# Fitting an antibody to ClpS

How can an antibody bind a surface that mixes charged side chains, oily rings and polar backbone? Each needs a different partner, and burying a polar group without one costs energy. This is the problem posed by a site on the ATP-dependent Clp protease adapter protein ClpS from Rhodoplanes.

Target sequence: MSQPLLRPRVATRPKTQRPPLHKVILLNDDYTPREFVVEVLKAVFRMNESQALAVMMTAHRKNACVVAVFARDVAETKATEATELGKANGFPLFFTTEPET

Starting antibody Fv: VH: QVQLQESGPGLVKPSETLSLTCTVSGYSMDRLLFWGWIRQPPGKGLEWIGSIFTSGSTYYNPSLKTRVTISVDTSKNQFSLKLSSVTAADTAVYYCARIPGGRVDFSEEELELLFIWGQGTMVTVSS VL: QSALTQPPSASGSPGQSVTISCTGTSSEIGDNRYVSWYQQHPGKAPKLMIYEVSKRLSGVPDRFSGSKSGNTASLTVSGLQAEDEADYYCSSLLDDLSLVFGGGTKLTVL

In silico complex, binder last:
């Protein structure tokens, strides 16, 4: 039984990879008041009222809307924060994430 | 342990401004929550006055909105009510409360903390 | 349109059932999930009993139940007890975030 000897290797060429980006997606629901959705988009995603209204209306019309794109950790944090604000106010508001293609 | 407590003058002269503060203890106002003022004239029902999100966005009863200002000061864990040009019809017990929309998957302890009203403060408008 | 319609009073004997109605529009009740019921004893702040039409807050006895049919929500109190004597208010949260209360029902236990 023999053990491979350590052999010198030049480390693989350094490669700076940006973390994969992730979409934050607002899902439509029939119960969260429109104005509450707007408030969450303004508070968590720093939208102005016009931007927030457009996102809310798109989610209503198409059942979902991409809200923003961030690195994975930030996207997950923001989606969780926004979803938890809905829960704290008793609404089924839901934001999810997925990789950007 | 979350408590809401109203404070302010119990007697206000006609035509002056009624001013109340609600102090929230046992819970930090660093989350986007919906806080409100409700009043009840003696022997009568509940009337919603208005509400404020922690962010500062306000919503008012249309019948009162020309006379009402609600504000929030998160650094003091407080929100407030000003009702201008008062008359005897504004005599009531004034409550502050957390305004819930409904319920989704909260724990029992979280729900009980969040479905609270202050004990109320009587404000009399008298000349 | 600033109040949901409730009967001004209701009564029953101990052990009986009493139902209190709350009627509004479709936007206030029929198509609205955010209908709640509050109990208020004299000199006290209102206390939430039922939310989302039919869900009891923890600690509320199961003899209190909520339901809805069409544009009318109902609070039923079965097995009526002396301590149930109170005022009862329904409320709904509208899509524009306005809060609407019913006029209140004084429940008397005979």
């Amino acid at each position: 039984m023999s053990q491979p000897l350590l052999r010198p290797r030049v480390a693989t060429r350094p490669k700076t990879q940006r973390p994969p980006l992730h979409k934050v997606i607002l899902l439509n629901d029939d119960y969260t008041p429109r104005e509450f959705v707007v408030e969450v988009l303004k508070a968590v995603f720093r939208m102005n009222e016009s931007q927030a209204l457009a996102v809310m209306m798109t989610a209503h019309r198409k059942n979902a809307c991409v809200v923003a794109v961030f690195a994975r950790d930030v996207a997950e944090t923001k989606a969780t924060e926004a979803t938890e604000l809905g829960k704290a106010n008793g609404f089924p508001l839901f934001f999810t994430t997925e990789p950007e293609t | 342990q979350v408590q809401l407590q109203e404070s302010g003058p119990g007697l206000v002269k006609p035509s002056e401004t009624l001013s109340l503060t609600c102090t929230v203890s046992g819970y930090s106002m660093d989350r986007l929550l919906f806080w409100g003022w409700i009043r009840q004239p003696p022997g009568k029902g509940l009337e919603w006055i208005g509400s404020i999100f922690t962010s500062g966005s306000t919503y008012y009863n249309p019948s009162l909105k020309t006379r009402v200002t609600i504000s929030v000061d998160t650094s003091k864990n407080q929100f407030s009510l000003k009702l201008s040009s008062v008359t005897a019809a504004d005599t009531a017990v004034y409550y502050c409360a957390r305004i819930p929309g409904g319920r989704v998957d909260f724990s029992e302890e979280e729900l009980e903390l969040l479905f609270i009203w202050g004990q109320g403060t009587m404000v009399t408008v008298s000349s | 349109q600033s109040a949901l319609t409730q009967p001004p009073s209701a009564s029953g004997s101990p052990g009986q059932s009493v139902t209190i109605s709350c009627t509004g529009t479709s936007s206030e009740i029929g198509d609205n999930r955010y209908v709640s019921w509050y109990q208020q004893h004299p000199g006290k702040a209102p206390k939430l009993m039922i939310y989302e039409v039919s869900k009891r807050l923890s600690g509320v006895p199961d003899r209190f139940s909520g339901s809805k049919s069409g544009n009318t929500a109902s609070l039923t109190v079965s097995g009526l007890q002396a301590e149930d004597e109170a005022d009862y208010y329904c409320s709904s949260l509208l899509d524009d975030l306005s809060l609407v209360f019913g006029g209140g029902t004084k429940l008397t236990v005979l």

Antibody residues are marked heavy or light, and numbering runs sequentially along each chain rather than by an antibody scheme. One side of the target site runs from a loop carrying Y31 and P33 into a helix carrying E35, F36 and E39. The other runs from a helix carrying K87, A88 and N89 into a loop carrying G90 and F91.

Each variant is compared with the template, the best design so far, which changes only when a variant beats it. All structures and binding changes here come from a computational model, not from observation.

## The target loops around Y31 and G90

Light R33, in CDR-L1, rests against target Y31. Would light R33K be expected to disrupt binding?

Prediction: Yes, modelled binding is weakened. Lysine finds no lasting contact, and although light N32 reaches target Y31, light Y34 loses target F91. The charge is conserved, so arginine's length or flat guanidinium group probably matters.

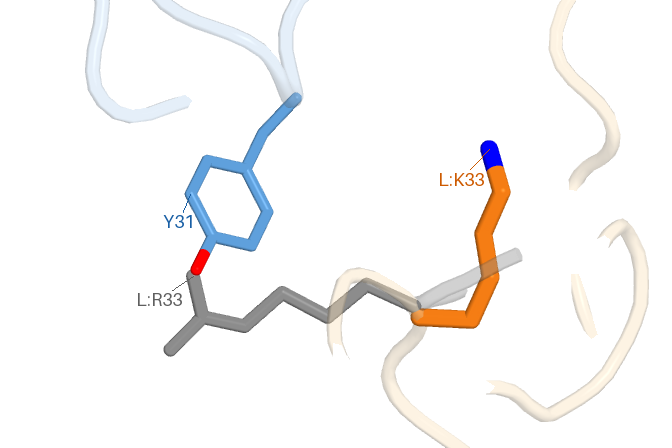
Light R33K beside target Y31, with the old side chain in gray, the new one in orange and the target in blue. Each close-up shows one of several predicted models, with close polar atoms joined by dashes; only those that persist from model to model count as bonds in the text.

Light R33I replaces the same arginine, next to target Y31, with a branched hydrocarbon. Does it give better predicted affinity than the template has?

Prediction: No, computed affinity is far poorer, and the antibody cannot be placed reliably. Since lysine also falls short, neither positive charge nor oiliness alone seems able to stand in for arginine.

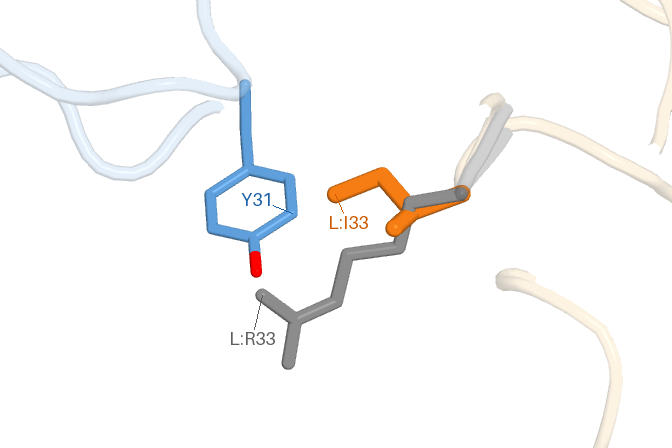
Light R33I, laid onto the template's pose, with target Y31.

Heavy G102, in CDR-H3, forms a backbone-to-backbone hydrogen bond with target G90. Does heavy G102D improve modelled binding, or is it a liability?

Prediction: It is a severe liability, leaving no trustworthy binding geometry. Glycine lets backbones approach closely and adopt unusual angles, and aspartate may prevent either.

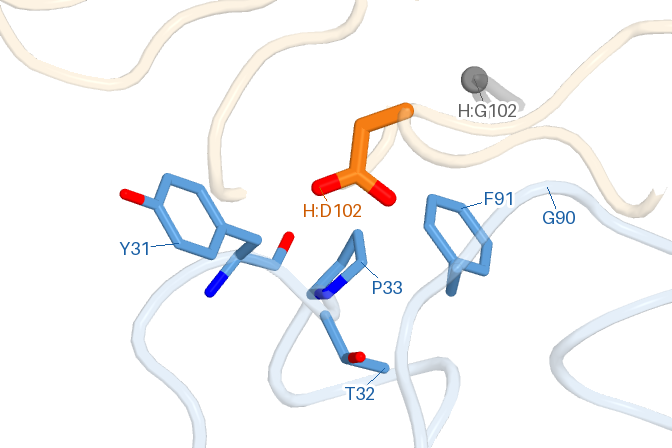
Heavy G102D, laid onto the template's pose, with target Y31, T32, P33, G90 and F91.

Heavy G102R puts a long, positive side chain on that backbone partner of target G90. Is this a neutral change for predicted binding?

Prediction: No, it is detrimental, and the pose is again uncertain. With both charges losing to glycine, the likelier problem is having a side chain here at all.

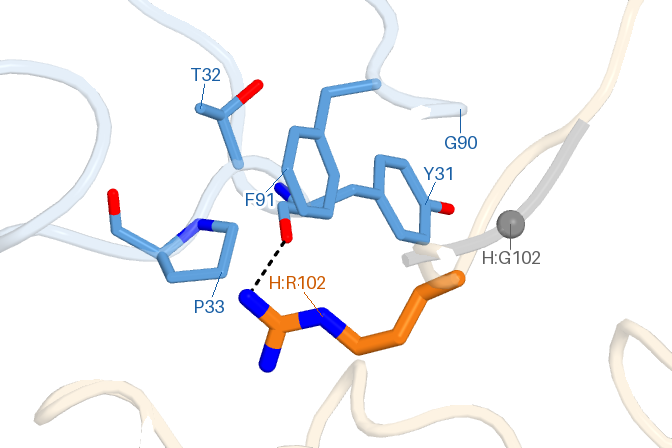
Heavy G102R near target Y31, T32, P33, G90 and F91.

## The helices bearing target E35 and N89

Light D96, in CDR-L3, only grazes target E35. What verdict would you give the charge reversal light D96K for predicted binding?

Prediction: Neutral; computed binding is flat. Lysine also just skims target E35, probably too loosely for opposite charges to pay off. Among several shifts elsewhere, light R33 stops packing against target Y31, so that contact alone may not explain the earlier preference for arginine.

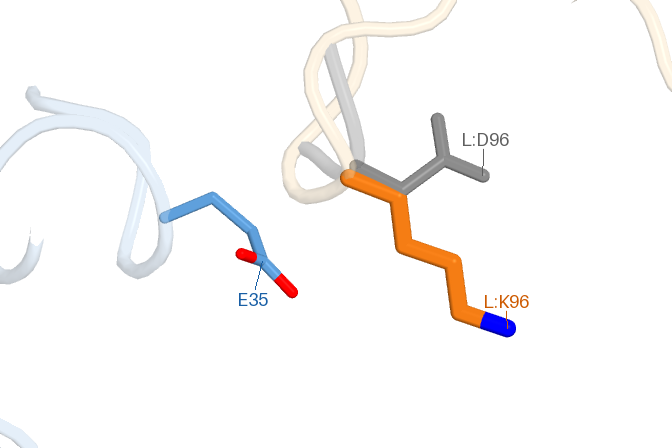
Light D96K beside target E35.

Heavy L32, in CDR-H1, makes marginal contact with target N89. Would trimming it by heavy L32A disrupt modelled binding?

Prediction: No, binding looks undisturbed in the model. Alanine brushes target L85 and N89, while contacts elsewhere are traded. The leucine side chain apparently contributes little in this template.

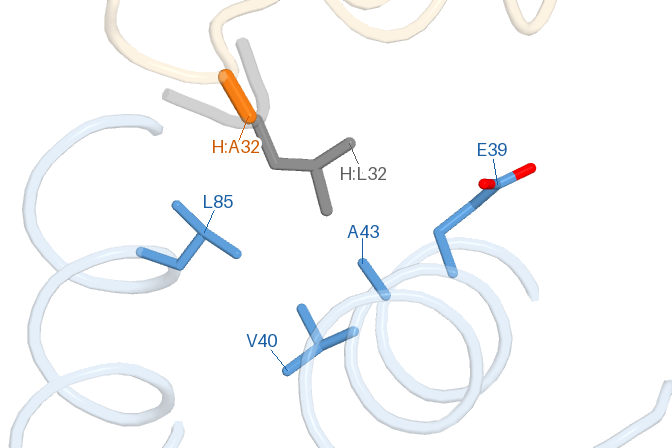
Heavy L32A with target E39, V40, A43 and L85.

Light L97, in CDR-L3, lies against target P33 and E35. Does light L97D give better predicted affinity than the template has?

Prediction: No, expected affinity is much poorer, and no dependable pose emerges. Aspartate probably removes nonpolar cover from the proline while bringing a negative charge up to the glutamate.

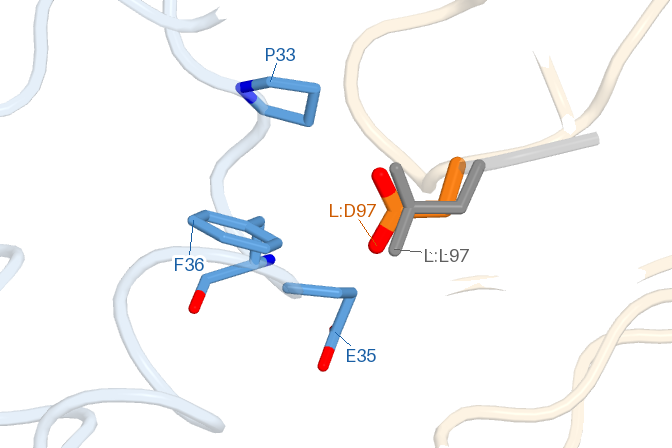
Light L97D with target P33, E35 and F36.

Heavy L33 sits at the fringe of target N89. Does the polar mutation heavy L33N improve computed binding, or is it a liability?

Prediction: Neither; it is neutral. Asparagine only grazes target A88 and N89, with no hydrogen bond to either. So loose a contact may explain why oily and polar side chains serve about equally.

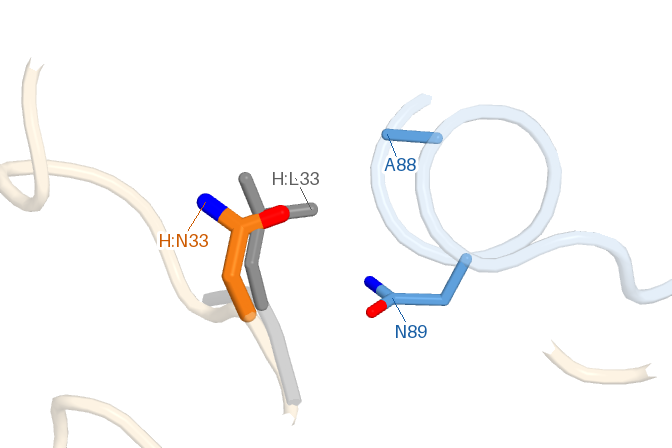
Heavy L33N beside target A88 and N89.

Heavy F53, in CDR-H2, presses against target F36 and E39. Is heavy F53H neutral as far as modelled binding goes?

Prediction: No, it is strongly detrimental, and the arrangement of the complex becomes uncertain. Histidine keeps a ring but is smaller and more polar, which likely makes it a poor partner for target F36.

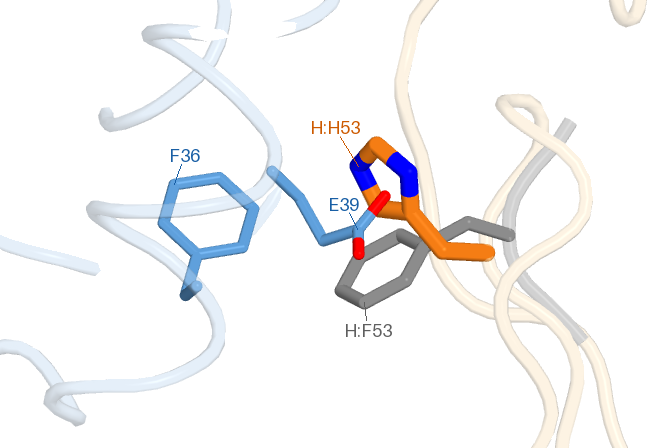
Heavy F53H, laid onto the template's pose, with target F36 and E39.

Heavy Y59, also in CDR-H2, leans on target E35. What verdict would you give heavy Y59R for predicted binding?

Prediction: Favourable; computed binding goes up, and this variant becomes the template. Arginine forms salt bridges with target E35 and E39, which lie about a helical turn apart, within reach of one long cation. That charge match is the likely source of the gain. Elsewhere, light D95 engages target R34 and E35 and heavy L114 meets target N89, while the losses include the hydrogen bond from heavy S55 to target E39.

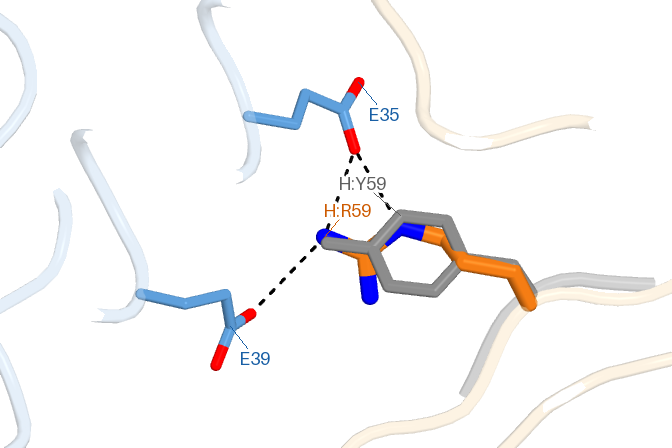
Heavy Y59R with target E35 and E39.

## The helical surface at target L85 and K87

In the new template, heavy L32 nestles among target E39, V40, A43 and L85, and its backbone hydrogen-bonds to target N89. Would heavy L32I disrupt predicted binding?

Prediction: No, modelled binding is about the same, so leucine stays. Isoleucine keeps the backbone bond but packs only against target L85. Together with the earlier alanine, this suggests that exact side-chain shape matters little here.

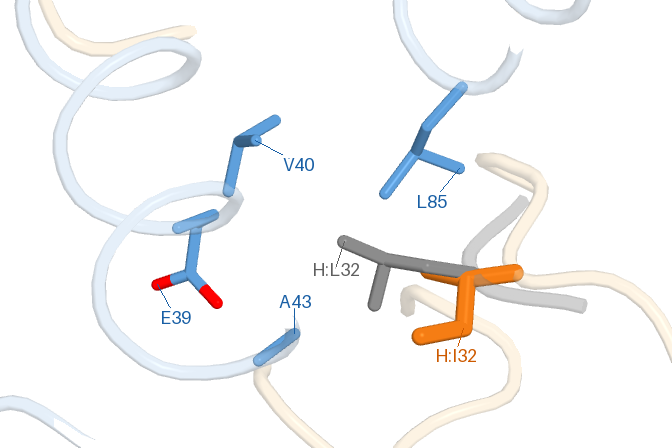
Heavy L32I with target E39, V40, A43 and L85.

Heavy F106, in CDR-H3, rests on target K87. Does heavy F106L give better computed affinity than the template has?

Prediction: Yes, predicted affinity is better, and the mutation joins heavy Y59R in the template. Leucine rests on the same lysine, so the contacts do not explain the gain. A smaller aliphatic group may simply fit more comfortably.

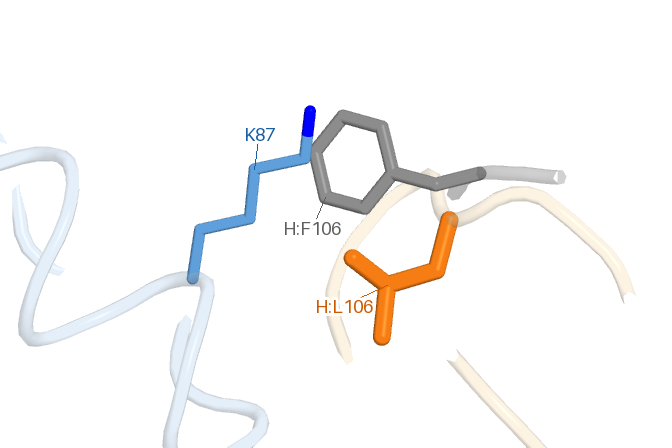
Heavy F106L beside target K87.

## Around target E39, F36 and F91

Heavy S57, in CDR-H2, hydrogen-bonds to target E39. Does heavy S57T, which adds a methyl group, improve modelled binding, or is it a liability?

Prediction: It is a large liability. Threonine keeps the hydrogen bond and adds packing against target E39, but heavy R59 loses its salt bridge to that glutamate. A backbone bond between heavy R103 and target F91 also goes. The methyl probably crowds the polar network around the glutamate, so that a conservative mutation costs a neighbour its contact.

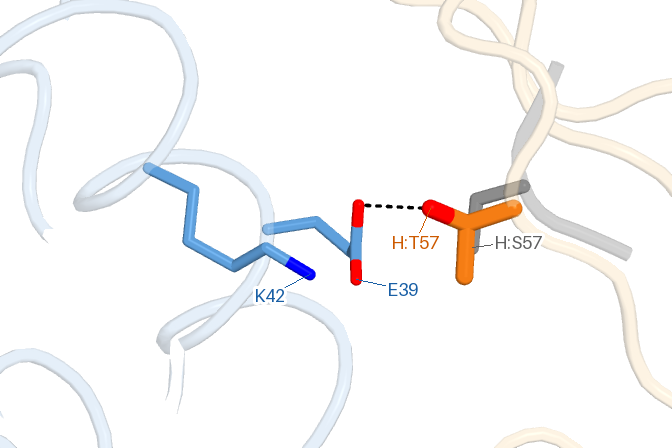
Heavy S57T with target E39 and K42.

Light L93, in CDR-L3, sits against target F91. Is light L93V a neutral change for predicted binding?

Prediction: No, it is detrimental. Valine loses target F91 and only skims target P33. Heavy R103 also loses its backbone bond to target F91, and heavy V104 comes away from target G90. Valine seems too short to reach the ring and support this part of the interface.

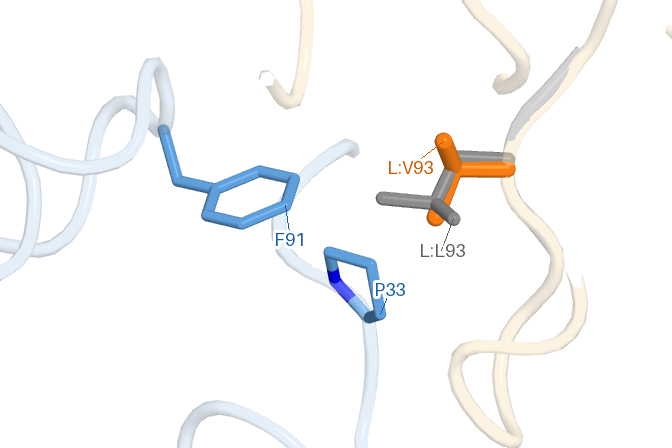
Light L93V with target P33 and F91.

Heavy F53I exchanges the ring that contacts target F36 and E39 for a branched hydrocarbon. What verdict would you give it for computed binding?

Prediction: Unfavourable; modelled binding goes down. Isoleucine still meets target E39 but misses F36, and hydrogen bonds to the target backbone at Y31, E84 and F91 disappear elsewhere. Histidine offers a ring and isoleucine offers oiliness, but this position appears to need both.

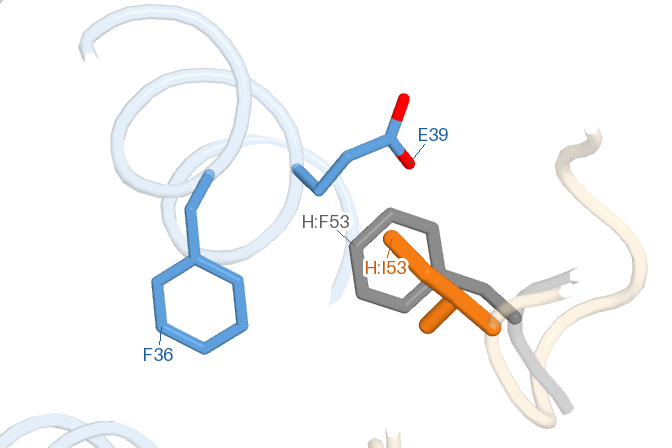
Heavy F53I with target F36 and E39.

## Beside target D30 and N89

Light N32, in CDR-L1, touches target D30 in this template. Would lengthening it by light N32Q be expected to disrupt binding?

Prediction: No, computed binding looks undisturbed, and asparagine stays. Glutamine makes the same contact, which suggests room for a longer amide but nothing more for it to gain.

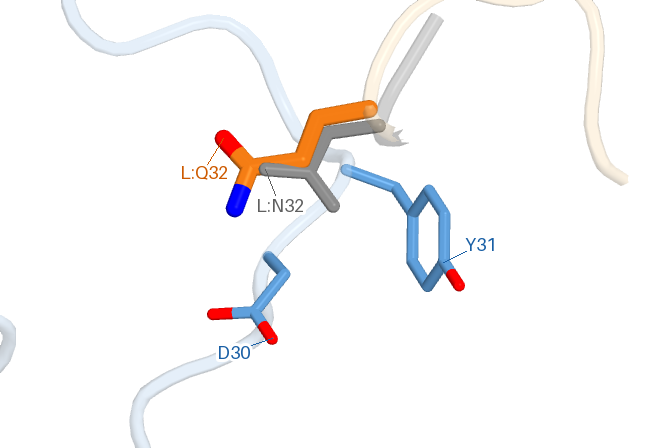
Light N32Q with target D30 and Y31.

Heavy P100, in CDR-H3, has only glancing contact with target N89 and F91. Does heavy P100G give better predicted affinity than the template has?

Prediction: Yes, modelled affinity is better, and the mutation is kept. Glycine's own contacts are just as faint, but heavy R103 now hydrogen-bonds to target Y31, and light Y34 bonds to the backbone of target Y31 and packs against target F91. In exchange, heavy R103 gives up its backbone bond to target F91, light R33 its bond to target Y31, and light N32 its packing against target D30. Removing proline's constraint plausibly lets the loop and its neighbours settle into a better fit.

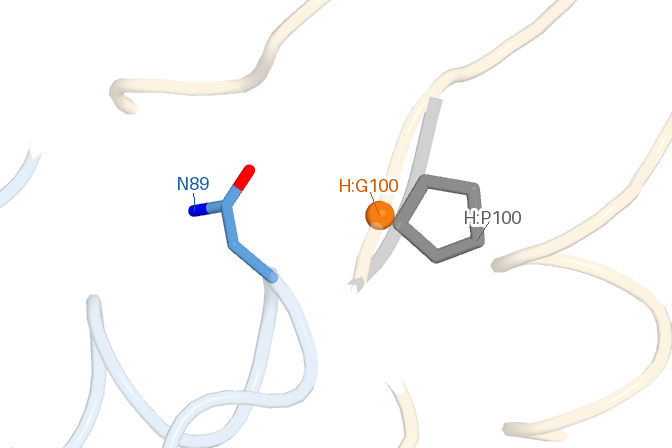
Heavy P100G beside target N89.

## The whole interface

The best design carries heavy Y59R, F106L and P100G, and is predicted to bind far better than the starting antibody, with a confidently modelled interface.

Final sequence: VH: QVQLQESGPGLVKPSETLSLTCTVSGYSMDRLLFWGWIRQPPGKGLEWIGSIFTSGSTRYNPSLKTRVTISVDTSKNQFSLKLSSVTAADTAVYYCARIGGGRVDLSEEELELLFIWGQGTMVTVSS VL: QSALTQPPSASGSPGQSVTISCTGTSSEIGDNRYVSWYQQHPGKAPKLMIYEVSKRLSGVPDRFSGSKSGNTASLTVSGLQAEDEADYYCSSLLDDLSLVFGGGTKLTVL

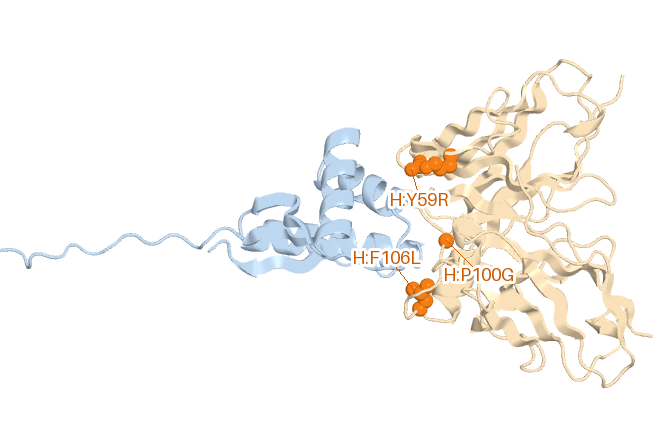
The final complex, with the target in pale blue, the antibody in pale orange and the side chains that differ from the start as orange spheres.

At the target's acidic helix, the predictions favour a long cation, heavy R59, spanning target E35 and E39, with the small hydroxyl side chain of heavy S57 alongside. The nonpolar patches favour a hydrophobic ring at heavy F53 against target F36, and leucines at light L93 and L97 against target F91 and P33 respectively.

Along target N89 and G90, the modelled interface relies on backbone hydrogen bonds, with glycine favoured at heavy positions 100 and 102. Leucine is preferred to phenylalanine at heavy 106, beside target K87. Arginine is the best residue tried at light 33, although the final contacts do not show why. Heavy 32 and 33 and light 32 and 96 tolerate the mutations tried, without benefit.

The predictions argue against charged side chains at heavy 102, an acid at light 97, extra branching at heavy 57, a shorter side chain at light 93, and a polar ring or a branched aliphatic group at heavy 53.